# An antibody Fv against EIF1AD

Target, the probable RNA-binding protein EIF1AD of Bemisia tabaci: MTEPTAEQKIVKILSGKGNYLHEAELPDKTKFLISMPSKFRRNVWIKNGDFVIVDPIKEGNKVKGEISKVLTKDYIKYLRTANCWPEEFDEVKNEVSNRPPIEDSYSSSSSSDSE

Starting Fv: VH: EVQLVESGGGLVQPGGSLRLSCAASGFTISDFSMHWVRQAPGKGLEWVASINPLFDILSYADSVKGRFTISADTSKNTAYLQMNSLRAEDTAVYYCARSINNAFAYWGQGTLVTVSS VL: DIQMTQSPSSLSASVGDRVTITCRASQSIDIYLAWYQQKPGKAPKLLIYSSRRLRSGVPSRFSGSRSGTDFTLTISSLQPEDFATYYCQQYEYTPTTFGQGTKVEIK

Backbone model:
């Protein structure tokens, strides 16, 4: 497991677009197309919400990045401990996620915060 | 210390052209997306264009698409906005901004563009 | 494009008042809303991002909240330096869009 280089970025997979292309998102919400190189095409499955490391494609027109590494949970854990994980990808989206209050069978505890 | 300094504003006739510069210091622009946001006199804020210099990802507001070109020169740590075919409705203060944590955290002082006959 | 509707367009308040400004998105933008303060002749200043996260250095009297597509900026006790125009911004979708602004005036 290695840290991203200065020219590499961690991105989040948003959707598949066919022909081994994916729409991806930078930590700042910038969206662009990335390609999966042939070395991954038969051995690696990518789903929406997965994270990858990408290289820029210097001469790209429509496709601006190429997947360098697919990030597993263990790889992500490594990047967090190495202080290389973008905090933007860890933002708590909704405290009303309603993970149940720690209570019990009468789960009417509504101390969760989202508003 | 992060700083953004815009320059290149001025008075120009309709149909004219102008190039704005945003000199960045305290960070390397290839590490971040850079943005132009404008504000017509007495009006609200309007996003104009964005660039990610590392990936060369460009985006434009529909109101400027085809007339404005955003670019960056990483060796000068500077972003640019080339404005062509200017119209009266392009009259505004133009701000350069850098996003962090998914919002515009750093802004320049702005440069005024006036498009008038 | 996502329309951001702010209300009120303006309000008058006294130092010490609790001030509430609302912003409604025309569709879901999840949490991706920011609040800015702008004084005349100055650039906007980021106060809050991700709906309720205070930017470092912003006084704790500022807070943000979200209910679905309705977002609120609250100033718990208005100070003299808080008289300004406030803007919301959604940044989930391109083009990023701003509300039309809320001017907070003295009294």
């Amino acid at each position: 497991m290695t840290e991203p280089t200065a020219e590499q970025k961690i991105v989040k997979i948003l959707s598949g677009k066919g022909n081994y292309l994916h729409e991806a998102e930078l930590p700042d919400k910038t969206k662009f197309l990335i390609s999966m190189p042939s070395k991954f095409r038969r051995n690696v499955w990518i789903k929406n919400g997965d994270f990858v490391i990408v290289d820029p494609i210097k001469e790209g027109n429509k496709v601006k990045g190429e997947i360098s590494k697919v990030l597993t949970k263990d790889y992500i854990k490594y990047l967090r401990t190495a202080n290389c994980w973008p905090e933007e990808f860890d933002e708590v989206k909704n405290e009303v996620s309603n993970r149940p209050p720690i209570e019990d069978s009468y789960s009417s505890s509504s101390s969760s915060d989202s508003e | 210390e992060v700083q953004l300094v815009e320059s290149g504003g001025g008075l120009v006739q309709p149909g004219g052209s102008l190039r704005l510069s945003c000199a960045a210091s305290g960070f390397t622009i290839s590490d971040f997306s850079m943005h132009w946001v404008r504000q017509a006199p007495g009006k609200g804020l309007e996003w104009v264009a964005s660039i990610n210099p590392l990936f060369d990802i460009l985006s434009y507001a529909d109101s400027v698409k085809g007339r404005f070109t955003i670019s960056a020169d990483t060796s000068k740590n500077t972003a640019y906005l080339q404005m062509n075919s200017l119209r009266a409705e392009d009259t505004a203060v133009y701000y350069c901004a850098r996003s962090i944590n998914n919002a515009f955290a750093y802004w320049g002082q702005g440069t005024l563009v006036t498009v008038s006959s | 494009d996502i329309q951001m509707t702010q209300s009120p367009s303006s309000l008058s308040a006294s130092v010490g008042d609790r001030v509430t400004i609302t912003c409604r998105a025309s569709q879901s933008i999840d949490i991706y809303l920011a609040w800015y303060q702008q004084k005349p002749g100055k650039a906007p200043k980021l106060l809050i991002y991700s709906s309720r996260r205070l930017r470092s250095g912003v006084p704790s009297r500022f807070s943000g909240s979200r209910s679905g597509t309705d977002f609120t900026l609250t100033i718990s006790s208005l100070q003299p330096e808080d008289f300004a125009t406030y803007y919301c911004q959604q940044y989930e979708y391109t083009p990023t869009t701003f509300g039309q602004g809320t001017k907070v005036e003295i009294k």

The site combines a largely hydrophobic strand surface (Leu26, Phe32, Val54, Pro56) with charged neighbours, including Asp28, Lys29, Glu87, Glu88 and Lys93. Antibody residues are marked HC (heavy chain) or LC (light chain) and numbered sequentially along each chain; unmarked residues are the target's.

However plausible, the structures and binding effects here are computed, not measured. Each round mutates the parent, the best design so far.

## The heavy-chain loops and their light-chain neighbours

Round 1: what do HC N101K, LC E92D and LC T96L do?

Prediction: The design ranks about the same, so the parent stays. HC Lys101 trades a backbone hydrogen bond to Glu88 for packing there and a salt bridge to Glu87. LC Asp92 keeps the bonds to Lys29 and Lys31, while LC Leu96 makes no steady contact.

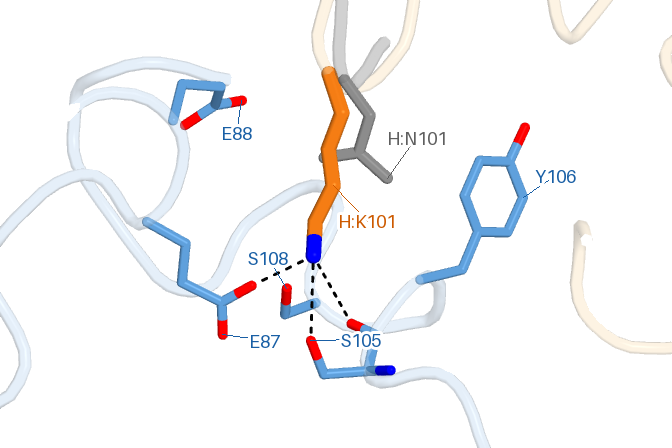
HC N101K near Glu87 and Glu88, old binder laid onto the new pose, with the old side chain gray, the new orange and the target blue. Here and below, any dashes link polar atoms that lie close in one sampled model; the description keeps to bonds found in a majority of the models.

Round 2: how do HC L54Y, HC S99N and LC I31D fare?

Prediction: Binding is weaker, and the set is dropped. HC Tyr54 gains a hydrogen bond to the Glu7 backbone, and HC position 99 still only grazes Asp28. LC Asp31 gives up packing on Glu91 and Lys93 for Val92 and approaches Glu95, possibly repelling it. The salt bridge from LC Asp30 to Lys93 also goes.

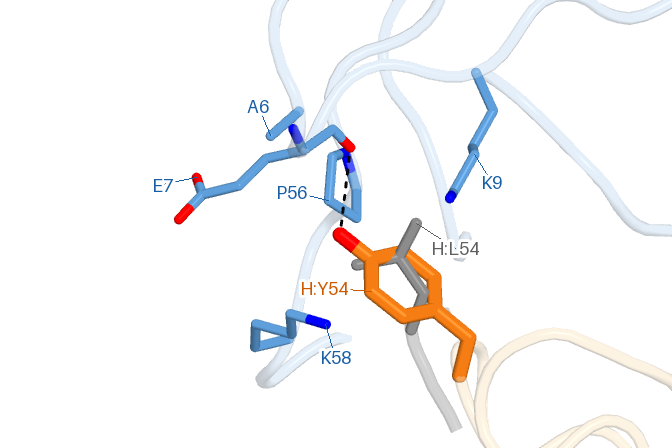
HC L54Y beside Glu7, Lys9 and Pro56.

Round 3: what about HC D31G alone?

Prediction: It ranks better and becomes the parent. Both residues only brush Lys9, so contacts do not explain the gain. The pose shifts, perhaps because glycine frees CDR-H1.

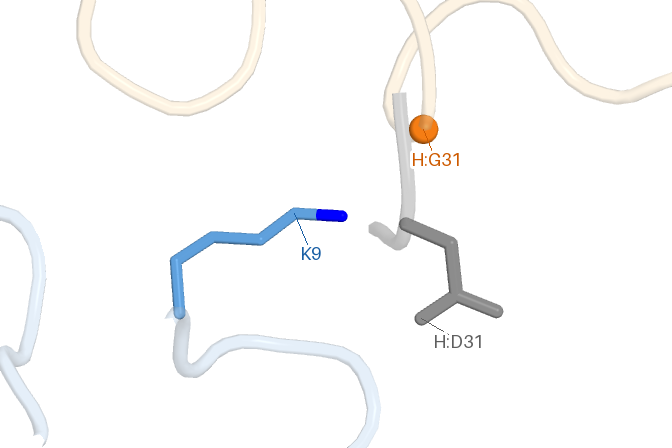
HC D31G near Lys9.

Round 4: what follows from HC I100F, HC N102T and LC R52S?

Prediction: Affinity is higher, and all three carry forward. HC Asn102 has no steady contact in the parent, whereas threonine packs against Asp28, Lys29 and Glu88. The other two positions lack steady contacts before and after. The new packing may help, but no mutation is isolated.

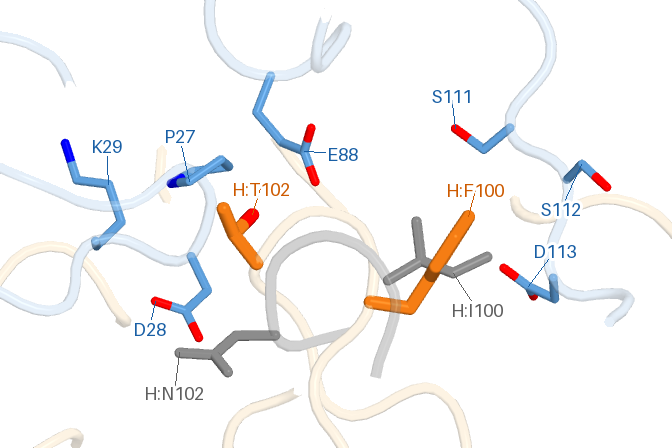
HC N102T and HC I100F, with Asp28, Lys29 and Glu88.

## Around Asp28, Glu87 and Lys64

Round 5: where do HC S33N, HC S99D and LC R55S lead?

Prediction: The design ranks far worse, has no reliable pose and is discarded. In the parent, HC Ser33 hydrogen-bonds to Asp28, HC Ser99 lies near it, and LC Arg55 has no steady contact. Crowding Asp28 or adding negative charge beside it could be responsible.

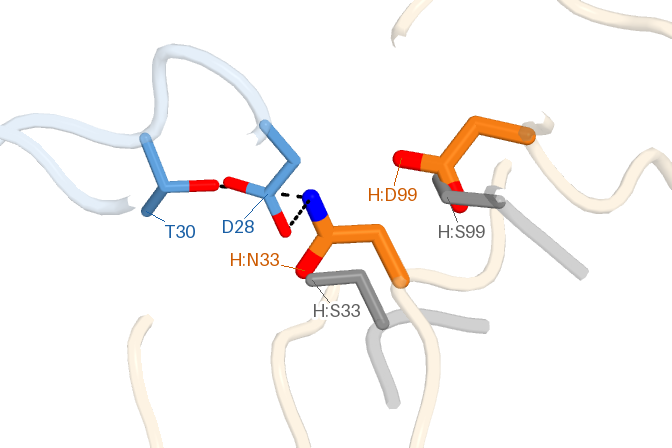
HC S33N and HC S99D near Asp28 and Thr30.

Round 6: what does HC N101K do by itself?

Prediction: Affinity is essentially unchanged, and the parent stands. A salt bridge to Glu87 replaces hydrogen bonds to Glu87 and Glu88, and LC Ile31 loses its packing on Glu91. Gains and losses seem to cancel.

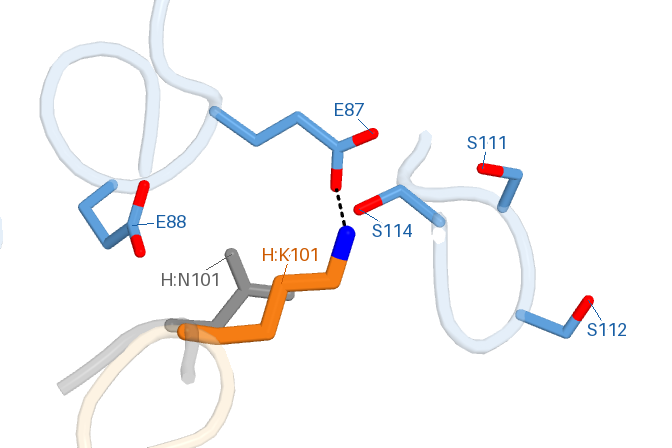
HC N101K beside Glu87 and Glu88.

Round 7: does HC T102V matter?

Prediction: It ranks level with the parent and is not kept. Valine, similar in shape, only grazes Pro27, Asp28 and Glu88. LC Arg53 gains a salt bridge to Glu87 as LC Ile31 leaves Glu91. The threonine hydroxyl appears dispensable.

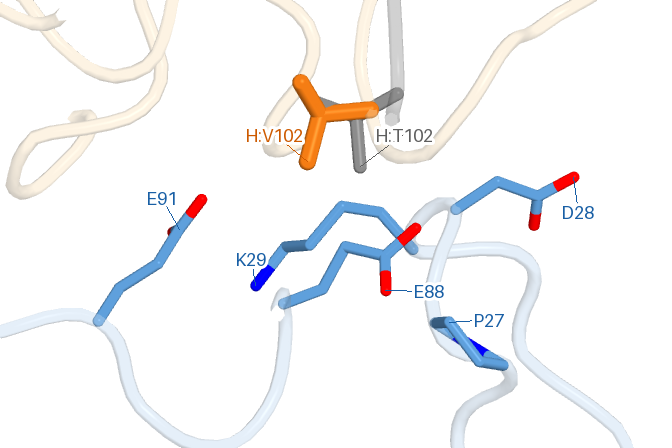
HC T102V among Pro27, Asp28, Lys29 and Glu88.

Round 8: what comes of HC N52K, HC D56G and LC Y49Q?

Prediction: Binding is far weaker, with no dependable pose, so the parent remains. There, HC Asn52 skims Leu26, HC Asp56 has a backbone hydrogen bond with Lys64, and framework LC Tyr49 has no steady contact. A long, charged lysine near Leu26 or a loosened CDR-H2 might be the cause.

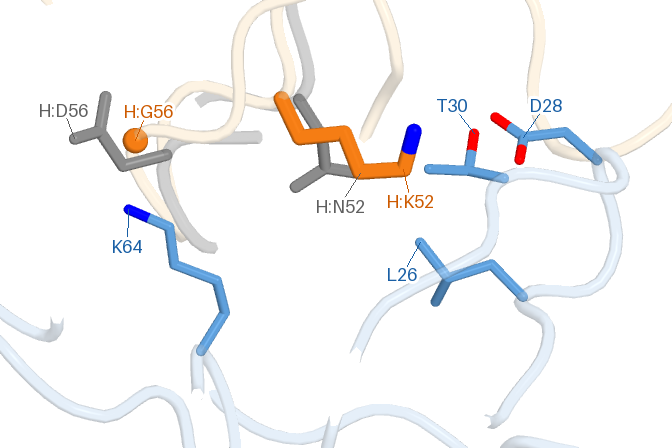
HC N52K and HC D56G near Leu26 and Lys64, the variant laid onto the earlier pose.

Round 9: how do HC N101K, LC Y91S and LC E92D combine?

Prediction: Binding is stronger, making this the parent. HC Lys101 swaps hydrogen bonds for the Glu87 salt bridge. LC Asp92 keeps its bonds to Lys29 and Lys31, adds packing on Lys29 and avoids the glutamate's closeness to Glu25, likely easing repulsion. LC Ser91, like the tyrosine, hardly reaches Lys29. HC Asp56 gains a salt bridge to Lys64, though HC Gly31 loses a bond to Lys9 and HC Thr102 leaves Glu88. Since HC N101K alone is neutral, the gain probably involves the LC mutations.

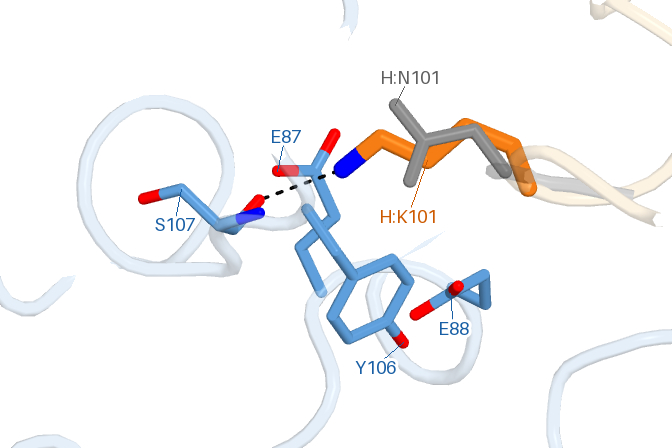
HC N101K near Glu87 and Glu88, old binder laid onto the new pose.

## The Leu26–Lys31 stretch and the surrounding loops

Round 10: what happens with HC G31D, HC S99A and HC F104L?

Prediction: Affinity is far lower, and none is retained. HC Ala99 cannot make the serine's hydrogen bond to Asp28. HC Asp31 undoes round 3, still just brushing Lys9. HC position 104 has no steady contact either way, but may support CDR-H3. Any of these could contribute.

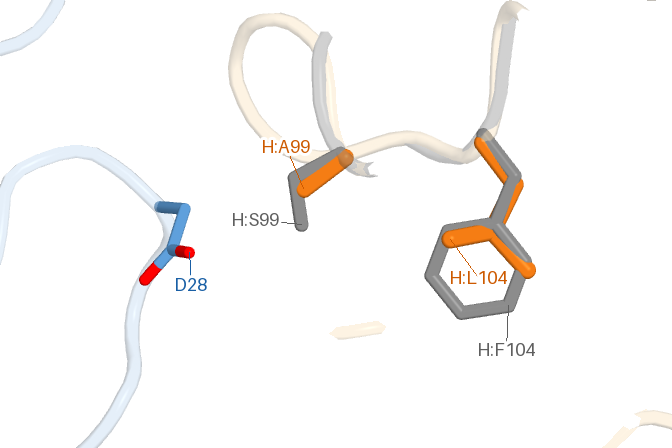
HC S99A and HC F104L with Asp28, old binder laid onto the new pose.

Round 11: what is the effect of HC N52T?

Prediction: The ranking hardly moves, and the parent holds. Threonine lightly touches Thr30 as well as Leu26, and HC Gly31 regains its backbone bond to Lys9. Either small polar residue seems to fit.

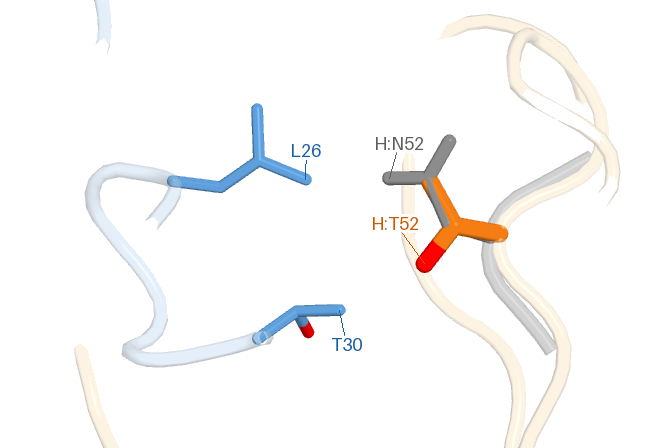
HC N52T near Leu26 and Thr30.

Round 12: and HC I29L, HC S33T and HC D56N?

Prediction: Binding is about as strong, so nothing carries forward. HC Thr33 preserves the hydrogen bonds to Asp28 and Thr30, and HC position 29 still lacks steady contact. HC Asn56 keeps the backbone bond with Lys64 but loses the salt bridge, suggesting that charge is optional.

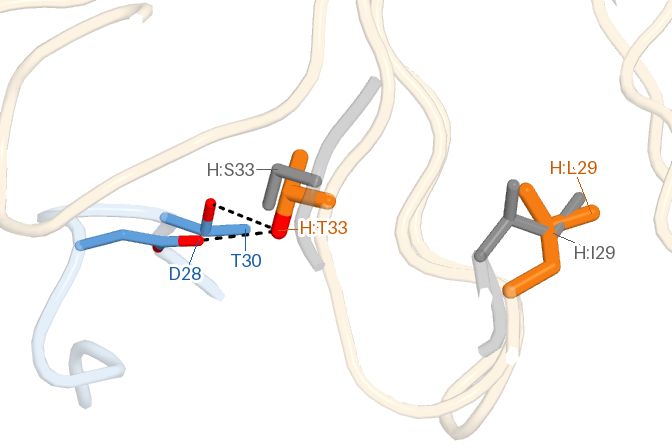
HC S33T and HC I29L, with Asp28 and Thr30.

Round 13: does LC Y93W change anything?

Prediction: Affinity is similar, and the tyrosine stays. It only grazes Lys31, and tryptophan finds no steady partner, so the larger ring appears to add nothing. Elsewhere, HC Phe55 gains packing on Gly65.

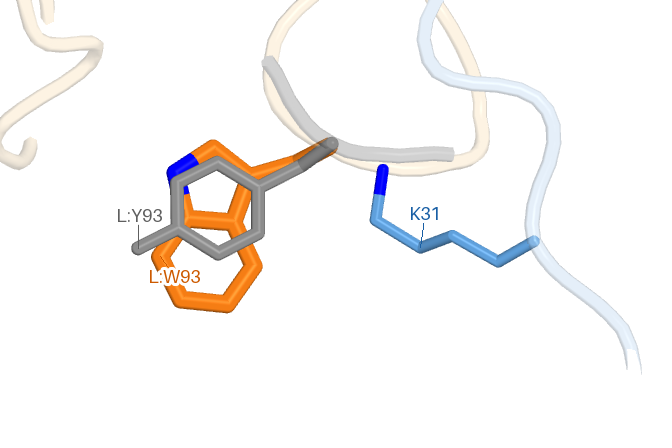
LC Y93W near Lys31.

Round 14: how do HC N52E, LC R53W and LC R55F compare?

Prediction: They rank worse and are set aside. HC Glu52 packs on Leu26, perhaps unfavourably for a charged group, while HC Leu54 loses Pro56. Neither LC arginine has a steady contact in the parent; LC Trp53 skims Val92 and Asn94, and LC Phe55 finds no lasting partner. A new hydrogen bond from LC Ser52 to Asn94 does not compensate.

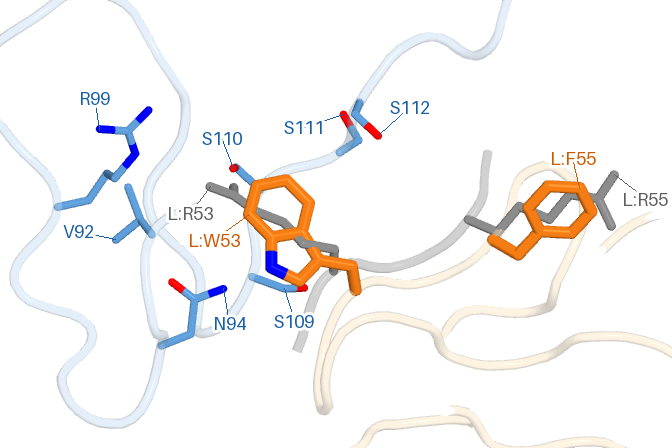
LC R53W and LC R55F, with Val92 and Asn94.

Round 15: what does HC L58P do?

Prediction: Binding is far weaker, so the leucine stays. Neither residue steadily contacts the target, yet the pose shifts. Despite new contacts with Leu26 and Glu87, HC Ser33 loses its bond to Thr30 and LC Asp92 its bond to Lys31. Proline probably distorts the backbone supporting CDR-H2.

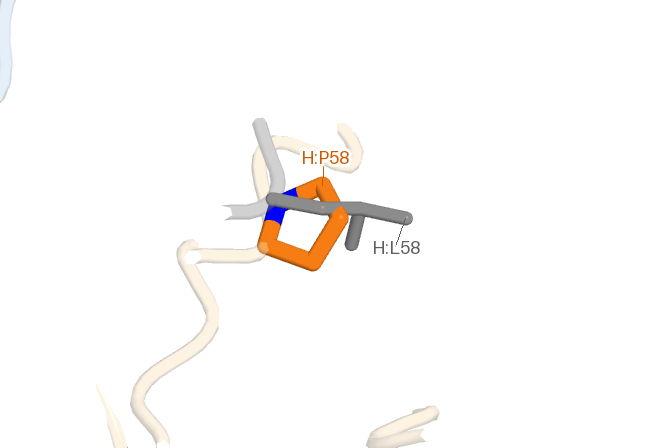
HC L58P, with no target residue close enough to draw.

## The whole interface

The round 9 design is best overall, ranking far better than the start with a confidently predicted interface. It carries HC D31G, I100F, N101K and N102T, plus LC R52S, Y91S and E92D.

Final Fv: VH: EVQLVESGGGLVQPGGSLRLSCAASGFTISGFSMHWVRQAPGKGLEWVASINPLFDILSYADSVKGRFTISADTSKNTAYLQMNSLRAEDTAVYYCARSFKTAFAYWGQGTLVTVSS VL: DIQMTQSPSSLSASVGDRVTITCRASQSIDIYLAWYQQKPGKAPKLLIYSSSRLRSGVPSRFSGSRSGTDFTLTISSLQPEDFATYYCQQSDYTPTTFGQGTKVEIK

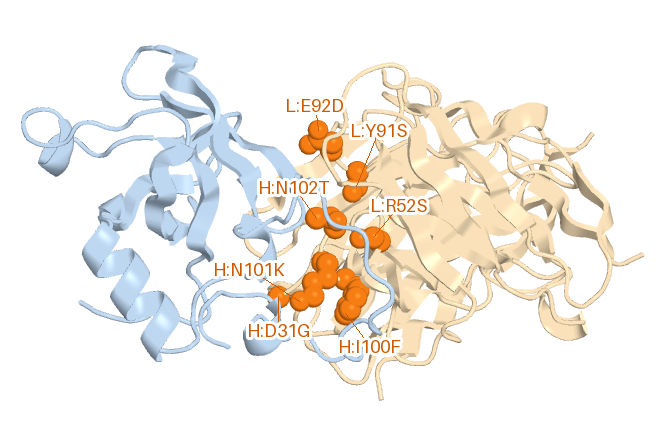
The final complex, target pale blue and binder pale orange, with side chains that differ from the start as orange spheres.

The predictions favor designs that keep hydrophobic HC Leu54, Phe55 and Ile57 over the surface around Lys9, Phe32, Val54 and Pro56. They favor small hydroxyl side chains at Asp28 (serine or threonine at HC 33, serine at HC 99), compact threonine or valine at HC 102, and glycine at HC 31.

In the best design, LC Asp30 and Asp92 pair with Lys93 and Lys29, flanked by packing from LC Ile31 and Tyr32. HC Lys101 pairs with Glu87, though it brings no predicted gain alone.

The clearest thing to avoid is proline at HC 58. Evidence from combined mutations also argues against charge at HC 52, an acid at LC 31, and replacing the hydroxyls facing Asp28.